How does a small protein grip a mostly helical surface where oily and aromatic side chains lie among charged ones? It has to cover the former without stranding the latter away from water or a partner. The site belongs to a late competence development ComFB family protein from a Bacillota bacterium.

Target sequence: MAAAELNFEVHNYMEDIVFDLIQQKQQSDPDFDFCPRCVLDIGALVLNIIKPQYIKVATKFADLDHAAANELEQLVDQAAEKVRANPYHGLNGESFELVNLSETMVQRVLADVLEEQGEKFQINDDLIPVAAALVLNQTKPRYAVTVRGRAYQRTAELDHQFAPGMMAAVYNVLNQMKELK

The starting binder, a 74-residue minibinder: SSKEELEEEIDELDYKIANSIDALKISQNLLEKLKKDGDENTKLGKQVKQKIKELKEFIKKLKKEREEVVKRLQ

Here is the predicted structure of the unmutated complex.
């Protein structure tokens, strides 16, 4: 069975943590007053520079130790400064979503490799989402804020820079999982 | 200022060139691993070969663009 026929889901739990912190700051800090689109822009800036967490360990800001919490708060404040300096509030009626473009890429690369070499790797179908999460944890996140319902129009230029790392990570993870049998 | 704008364009080109060279190195290392494993002619192997070709062409294009901006700075 080809991996492209399997429906699998992955989730970066740092999204939960980052937006939990942003919500807390909006509630407690009168100077932290951002529109919904700007909130997503702040989140994207932070999520693109922190290590992702595709395995569920922590889901709230309060779950972080003191050093990690302080570091994350500094990153959110720095992102907020950048957004405040050059905001985009969107047009009336638009809704926005936050997407890690690497999630789509990992699915395509995994599907391509397993369609041809599934017998070589012999990965259990239940473990395909685990493989995807492991790959995403070691590749650079590519968060973007998009208009809901509008097709993503990222240029081929960006794919040149990101695809090789994804391809390498997928091949390495599949070999590692094959060795564990 | 036009000078400041051209200098920023050069910095952006240098950033893209450096990232593309890193991506090329990653691709070349992966191809060598695929060859060692006997996977050079799989779909992934063919995709990696194509990506190497595309990256080399892209780097050449960026370097030419950089040369043109440097000429305009003079």
């Amino acid at each position: 069975m080809a991996a492209a026929e399997l429906n699998f889901e992955v989730h970066n739990y740092m999204e939960d943590i980052v937006f939990d912190l942003i919500q807390q700051k909006q509630q407690s800090d009168p100077d932290f007053d951002f529109c919904p689109r700007c909130v997503l822009d702040i989140g994207a800036l932070v999520l693109n520079i922190i290590k992702p967490q595709y395995i569920k360990v922590a889901t709230k800001f309060a779950d972080l130790d003191h050093a990690a919490a302080n570091e994350l708060e500094q990153l959110v404040d720095q992102a907020a400064e950048k957004v405040r300096a050059n905001p985009y509030h969107g047009l009336n009626g638009e809704s926005f979503e936050l997407v890690n473009l690497s999630e789509t890429m990992v699915q395509r690369v995994l599907a391509d490799v397993l369609e041809e070499q599934g017998e070589k790797f012999q990965i259990n179908d239940d473990l395909i989402p685990v493989a995807a999460a492991l790959v995403l944890n070691q590749t650079k996140p590519r968060y973007a804020v998009t208009v809901r319902g509008r097709a993503y129009q990222r240029t081929a230029e960006l794919d040149h820079q990101f695809a090789p790392g994804m391809m390498a990570a997928v091949y390495n993870v599949l070999n590692q999982m094959k060795e564990l049998k | 200022s036009s000078k400041e704008e051209l200098e920023e364009e050069i910095d952006e080109l240098d950033y893209k060139i450096a990232n593309s060279i890193d991506a090329l190195k990653i691709s070349q290392n992966l191809l060598e691993k695929l060859k060692k494993d006997g996977d050079e002619n799989t779909k992934l192997g063919k995709q990696v070969k194509q990506k190497i070709k595309e990256l080399k062409e892209f780097i050449k294009k960026l370097k030419k663009e950089r040369e043109e901006v440097v000429k305009r700075l003079q």

Every structure here, and every gain, loss or lack of change, is estimated by computation rather than measured. Each step edits the template, the best design so far.

## Step 1: position 54

What happens when E54->R reverses a charge on the binder's second helix? Binding is predicted to be severely impaired. E54 rests against target H160, whereas the variant cannot be placed reliably. Perhaps arginine's charge or length is unwelcome beside the histidine.

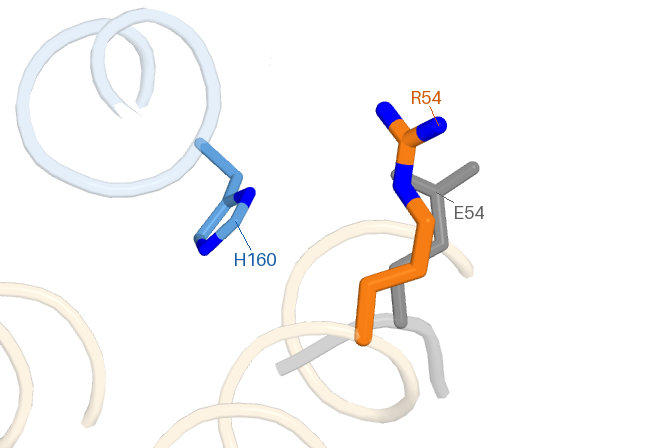
E54->R beside target H160, with the old side chain gray, the new one orange and target residues blue. The close-ups each come from a single predicted structure, whose polar contacts are dashed; some don't hold up in repeat predictions, and the text doesn't count them.

## Step 2: position 26

How does I26->F, on the first helix, fare? It is expected to reduce affinity sharply. Isoleucine meets target P164, and phenylalanine leaves the binding arrangement uncertain. A rigid ring may need more room than this spot offers.

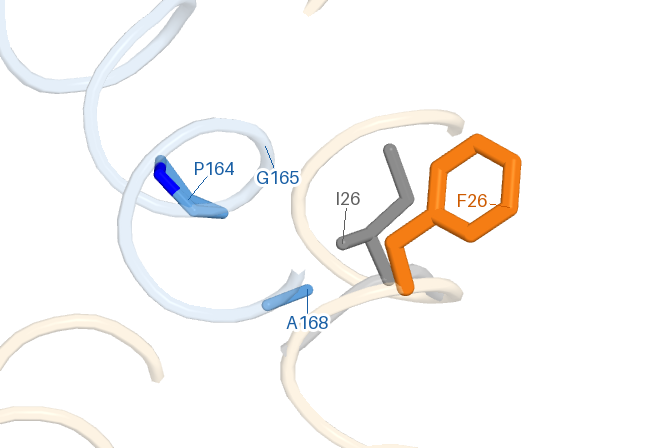
I26->F laid onto the earlier design's pose, with target P164, G165 and A168.

## Step 3: position 42

What about T42->L, in the loop between those helices? The edit is predicted to impair binding. Leucine keeps threonine's contact with target Q117 and adds E116, but binder A23 loses touch with Q161, and binder D39 stops packing against Y171. A local gain seems to cost fit elsewhere.

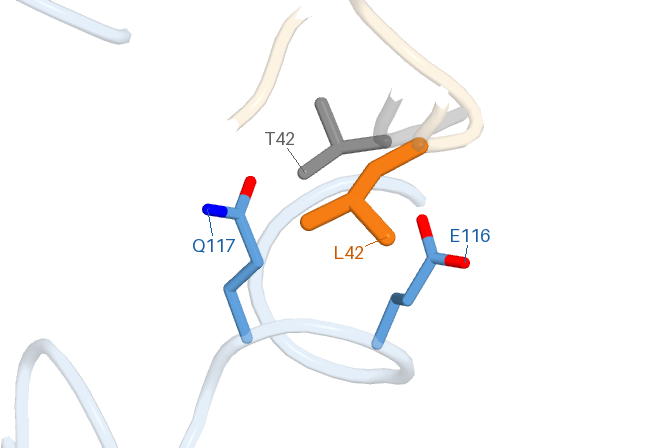
T42->L with target E116 and Q117.

## Step 4: position 23

What does A23->N do on the first helix? This is expected to enhance affinity. Alanine merely touches target Q161. Asparagine also reaches P164 and hydrogen-bonds to the backbone of H160 and Q161, which probably outweighs binder N19 slipping away from Q161. N23 enters the template.

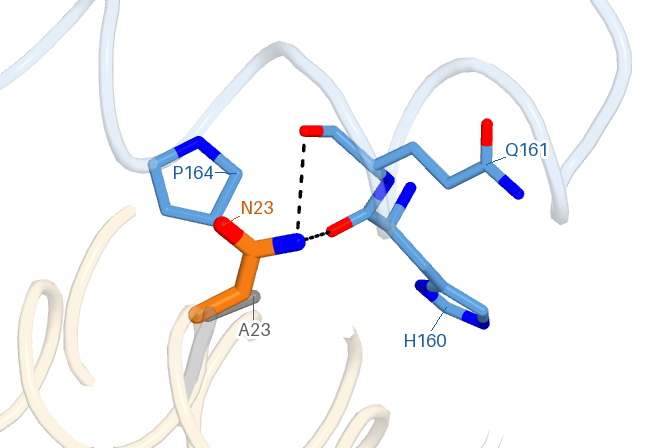
A23->N with target H160, Q161 and P164.

## Step 5: position 44

And L44->E, early in the second helix? We expect greatly reduced affinity. Leucine nestles against target V113, M167 and Y171, while the glutamate variant finds no convincing fit. The likely cost is stripping water from a charge to bury it among greasy neighbours.

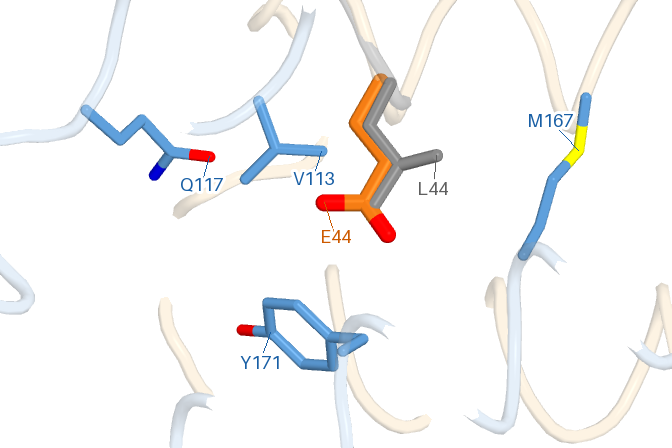
L44->E laid onto the earlier design's pose, with target V113, Q117, M167 and Y171.

## Step 6: positions 37 and 55

What follows from pairing D37->N on the first helix with L55->F on the second? Together they are predicted to impair binding. N37 preserves aspartate's hydrogen bond and packing with target Y171, while residue 55 trades target H160 for P164. Binder K51 loses P164, K16 its salt bridge to E157, and N23 its bond to H160. The ring may displace its neighbours, but neither edit is tested alone.

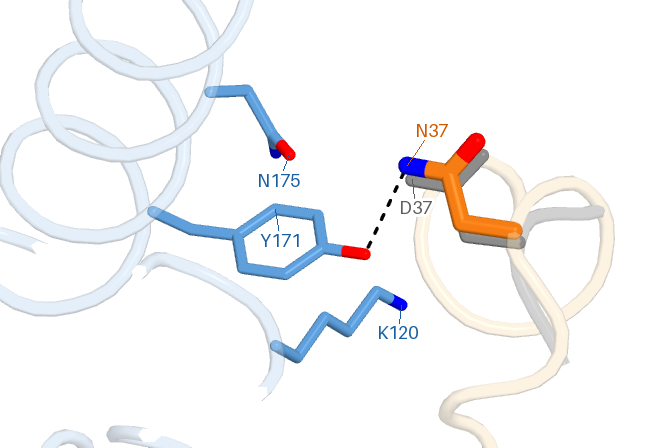
D37->N with target K120, Y171 and N175.

## Step 7: position 51

How much does K51->R matter on the second helix, given that the charge stays? It is expected to reduce affinity substantially. Lysine lies against target P164. Arginine gives that up and forms a salt bridge with D159, but comes close to the target's positive R154. Repulsion and lost packing plausibly outweigh the bridge.

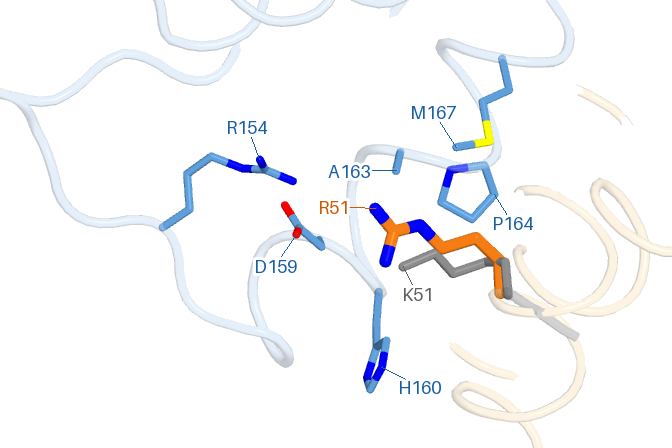
K51->R with target R154, D159, H160, A163, P164 and M167.

## Step 8: position 30

Where does L30->M, on the first helix, take us? The prediction is badly impaired binding. Leucine spans target M167, A168 and Y171; with methionine, no dependable complex emerges. Both are hydrophobic, so leucine's branched shape may be what counts.

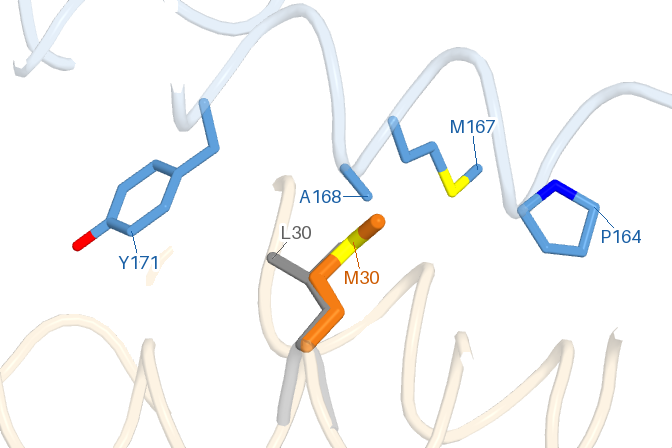
L30->M laid onto the earlier design's pose, with target P164, M167, A168 and Y171.

## Step 9: position 39

What comes of D39->Q in the loop? A steep reduction in affinity is expected. Aspartate hydrogen-bonds to target Q117 and Y171 and makes a salt bridge with K120. Glutamine, longer and neutral, only leans on K120, so the lost polar network is the likely cause.

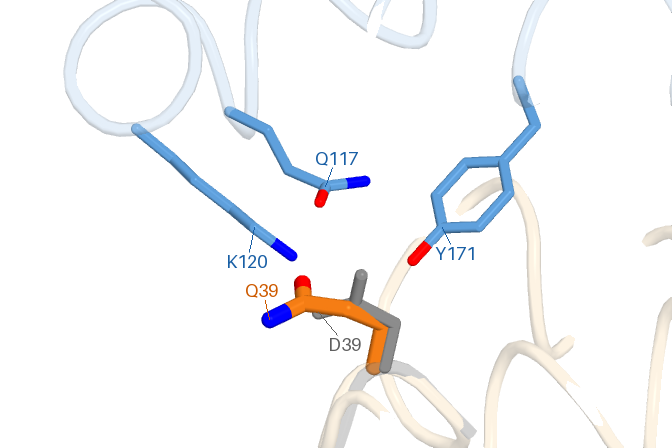
D39->Q with target Q117, K120 and Y171.

## Step 10: position 43

How does K43->R play out at the start of the second helix? It is predicted to improve binding. Lysine already has a salt bridge to target D112 and a backbone hydrogen bond to E116. Arginine keeps both, adding a bridge to E115, a bond to D112's backbone and packing against E116. Its broad charged tip appears to suit this acidic cluster, and R43 is carried forward.

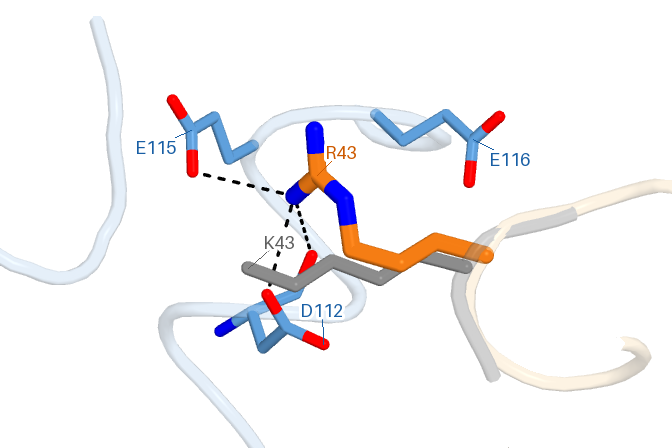
K43->R with target D112, E115 and E116.

## Step 11: position 34

What should we make of L34->F, late in the first helix? It is predicted to impair binding heavily. Leucine sits against target Y171, and the variant's placement is doubtful. Aromatic rings can stack, but there may be no space to do so here.

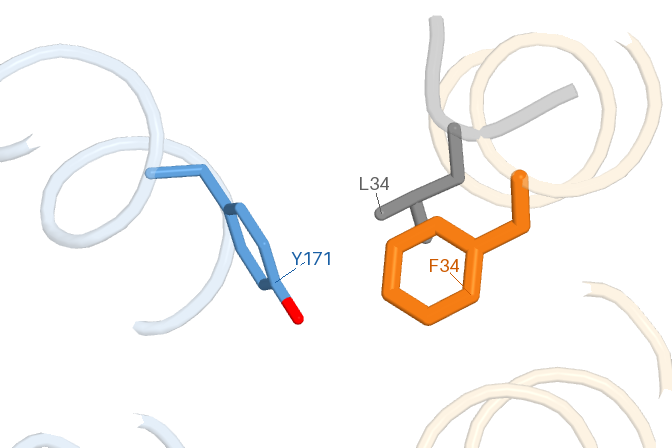
L34->F with target Y171.

## Step 12: positions 19 and 44

Now combine N19->D on the first helix with L44->F on the second: what results? The pair is expected to enhance affinity. Where N19 only grazes target Q161, D19 forms a salt bridge with K140, in a target loop. F44 covers V113, M167 and Y171 as leucine does, keeping that patch nonpolar. Binder R43 loses its packing and salt bridge with D112. Either edit could supply the gain, and both join the template.

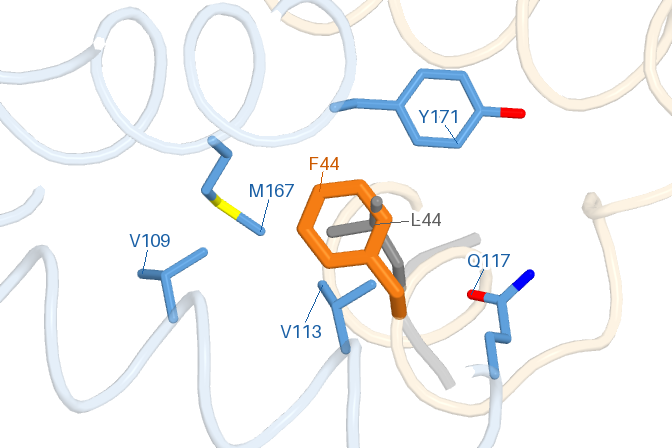
L44->F with target V109, V113, Q117, M167 and Y171.

## Step 13: positions 23 and 43

Suppose N23->S on the first helix accompanies R43->K on the second; what then? Affinity is expected to be much reduced. Serine touches target P164 and bonds to Q161's backbone, but lacks asparagine's bond to H160 and packing on Q161. K43 retains arginine's links to E115 and E116, while binder D19 loses K140. The contacts point toward the first helix, though the edits cannot be separated.

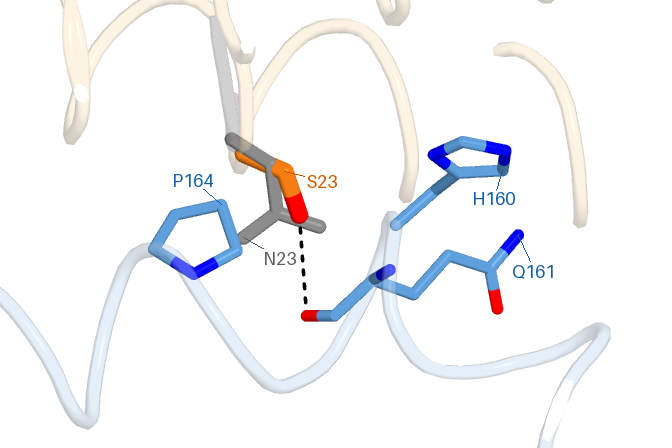
N23->S with target H160, Q161 and P164.

## Step 14: positions 34 and 58

What of L34->R on the first helix with F58->Q on the second? Greatly impaired binding is predicted. L34 contacts target Y171, and F58 contacts E157 and H160; the variant settles into no trustworthy position. Both edits replace nonpolar surface with polar groups, and either could be responsible.

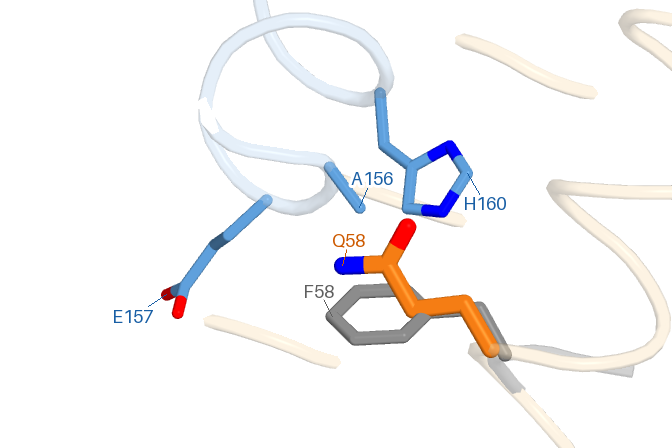
F58->Q laid onto the earlier design's pose, with target A156, E157 and H160.

## Step 15: position 51

What does the charge reversal K51->E do on the second helix? Predicted affinity stays about level. Glutamate keeps lysine's contact with target P164 and adds a hydrogen bond to H160. Alongside step 7, this suggests that holding P164 matters more than the sign of the charge. The template keeps K51.

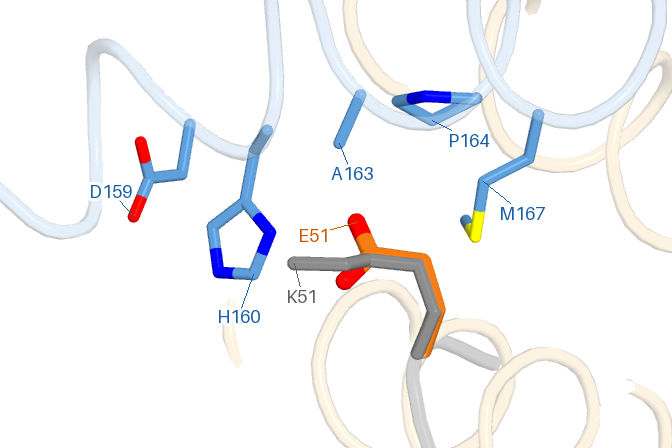
K51->E with target D159, H160, A163, P164 and M167.

## What the target asks for

The best design comes from step 12 and carries N19->D, A23->N, K43->R and L44->F. It is predicted to bind far better than the start, with a confidently modelled interface.

Its sequence: SSKEELEEEIDELDYKIADSIDNLKISQNLLEKLKKDGDENTRFGKQVKQKIKELKEFIKKLKKEREEVVKRLQ

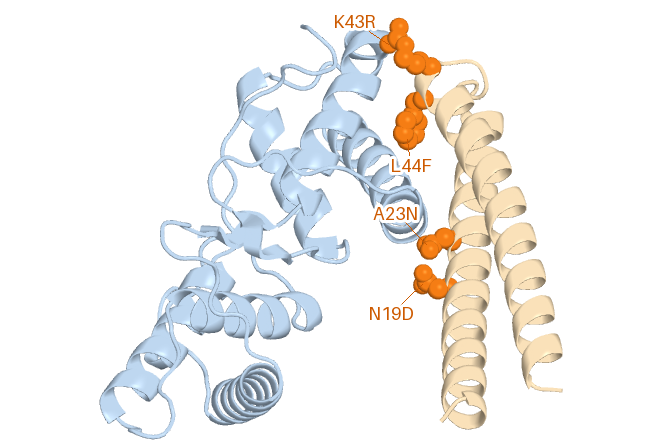
The final complex, with the target pale blue, the binder pale orange and side chains that differ from the start as orange spheres.

The predictions favor a closely fitted nonpolar centre: binder I26 on target P164, L30 and L34 against the patch around Y171, and leucine or phenylalanine at 44. Further along, the design retains binder E54 and keeps L55 and F58 against target H160.

Around that centre, they favor polar groups with specific partners: binder N23 for the backbone at H160, D39 for Q117, K120 and Y171, and R43 for the acidic E115 and E116. Binder D19 pairs with K140, although its separate worth is untested. Position 51 accepts lysine or glutamate.

They disfavor aromatic rings at binder positions 26 and 34, methionine at 30, glutamine at 39, leucine at 42, glutamate at 44, and arginine at 51 or 54.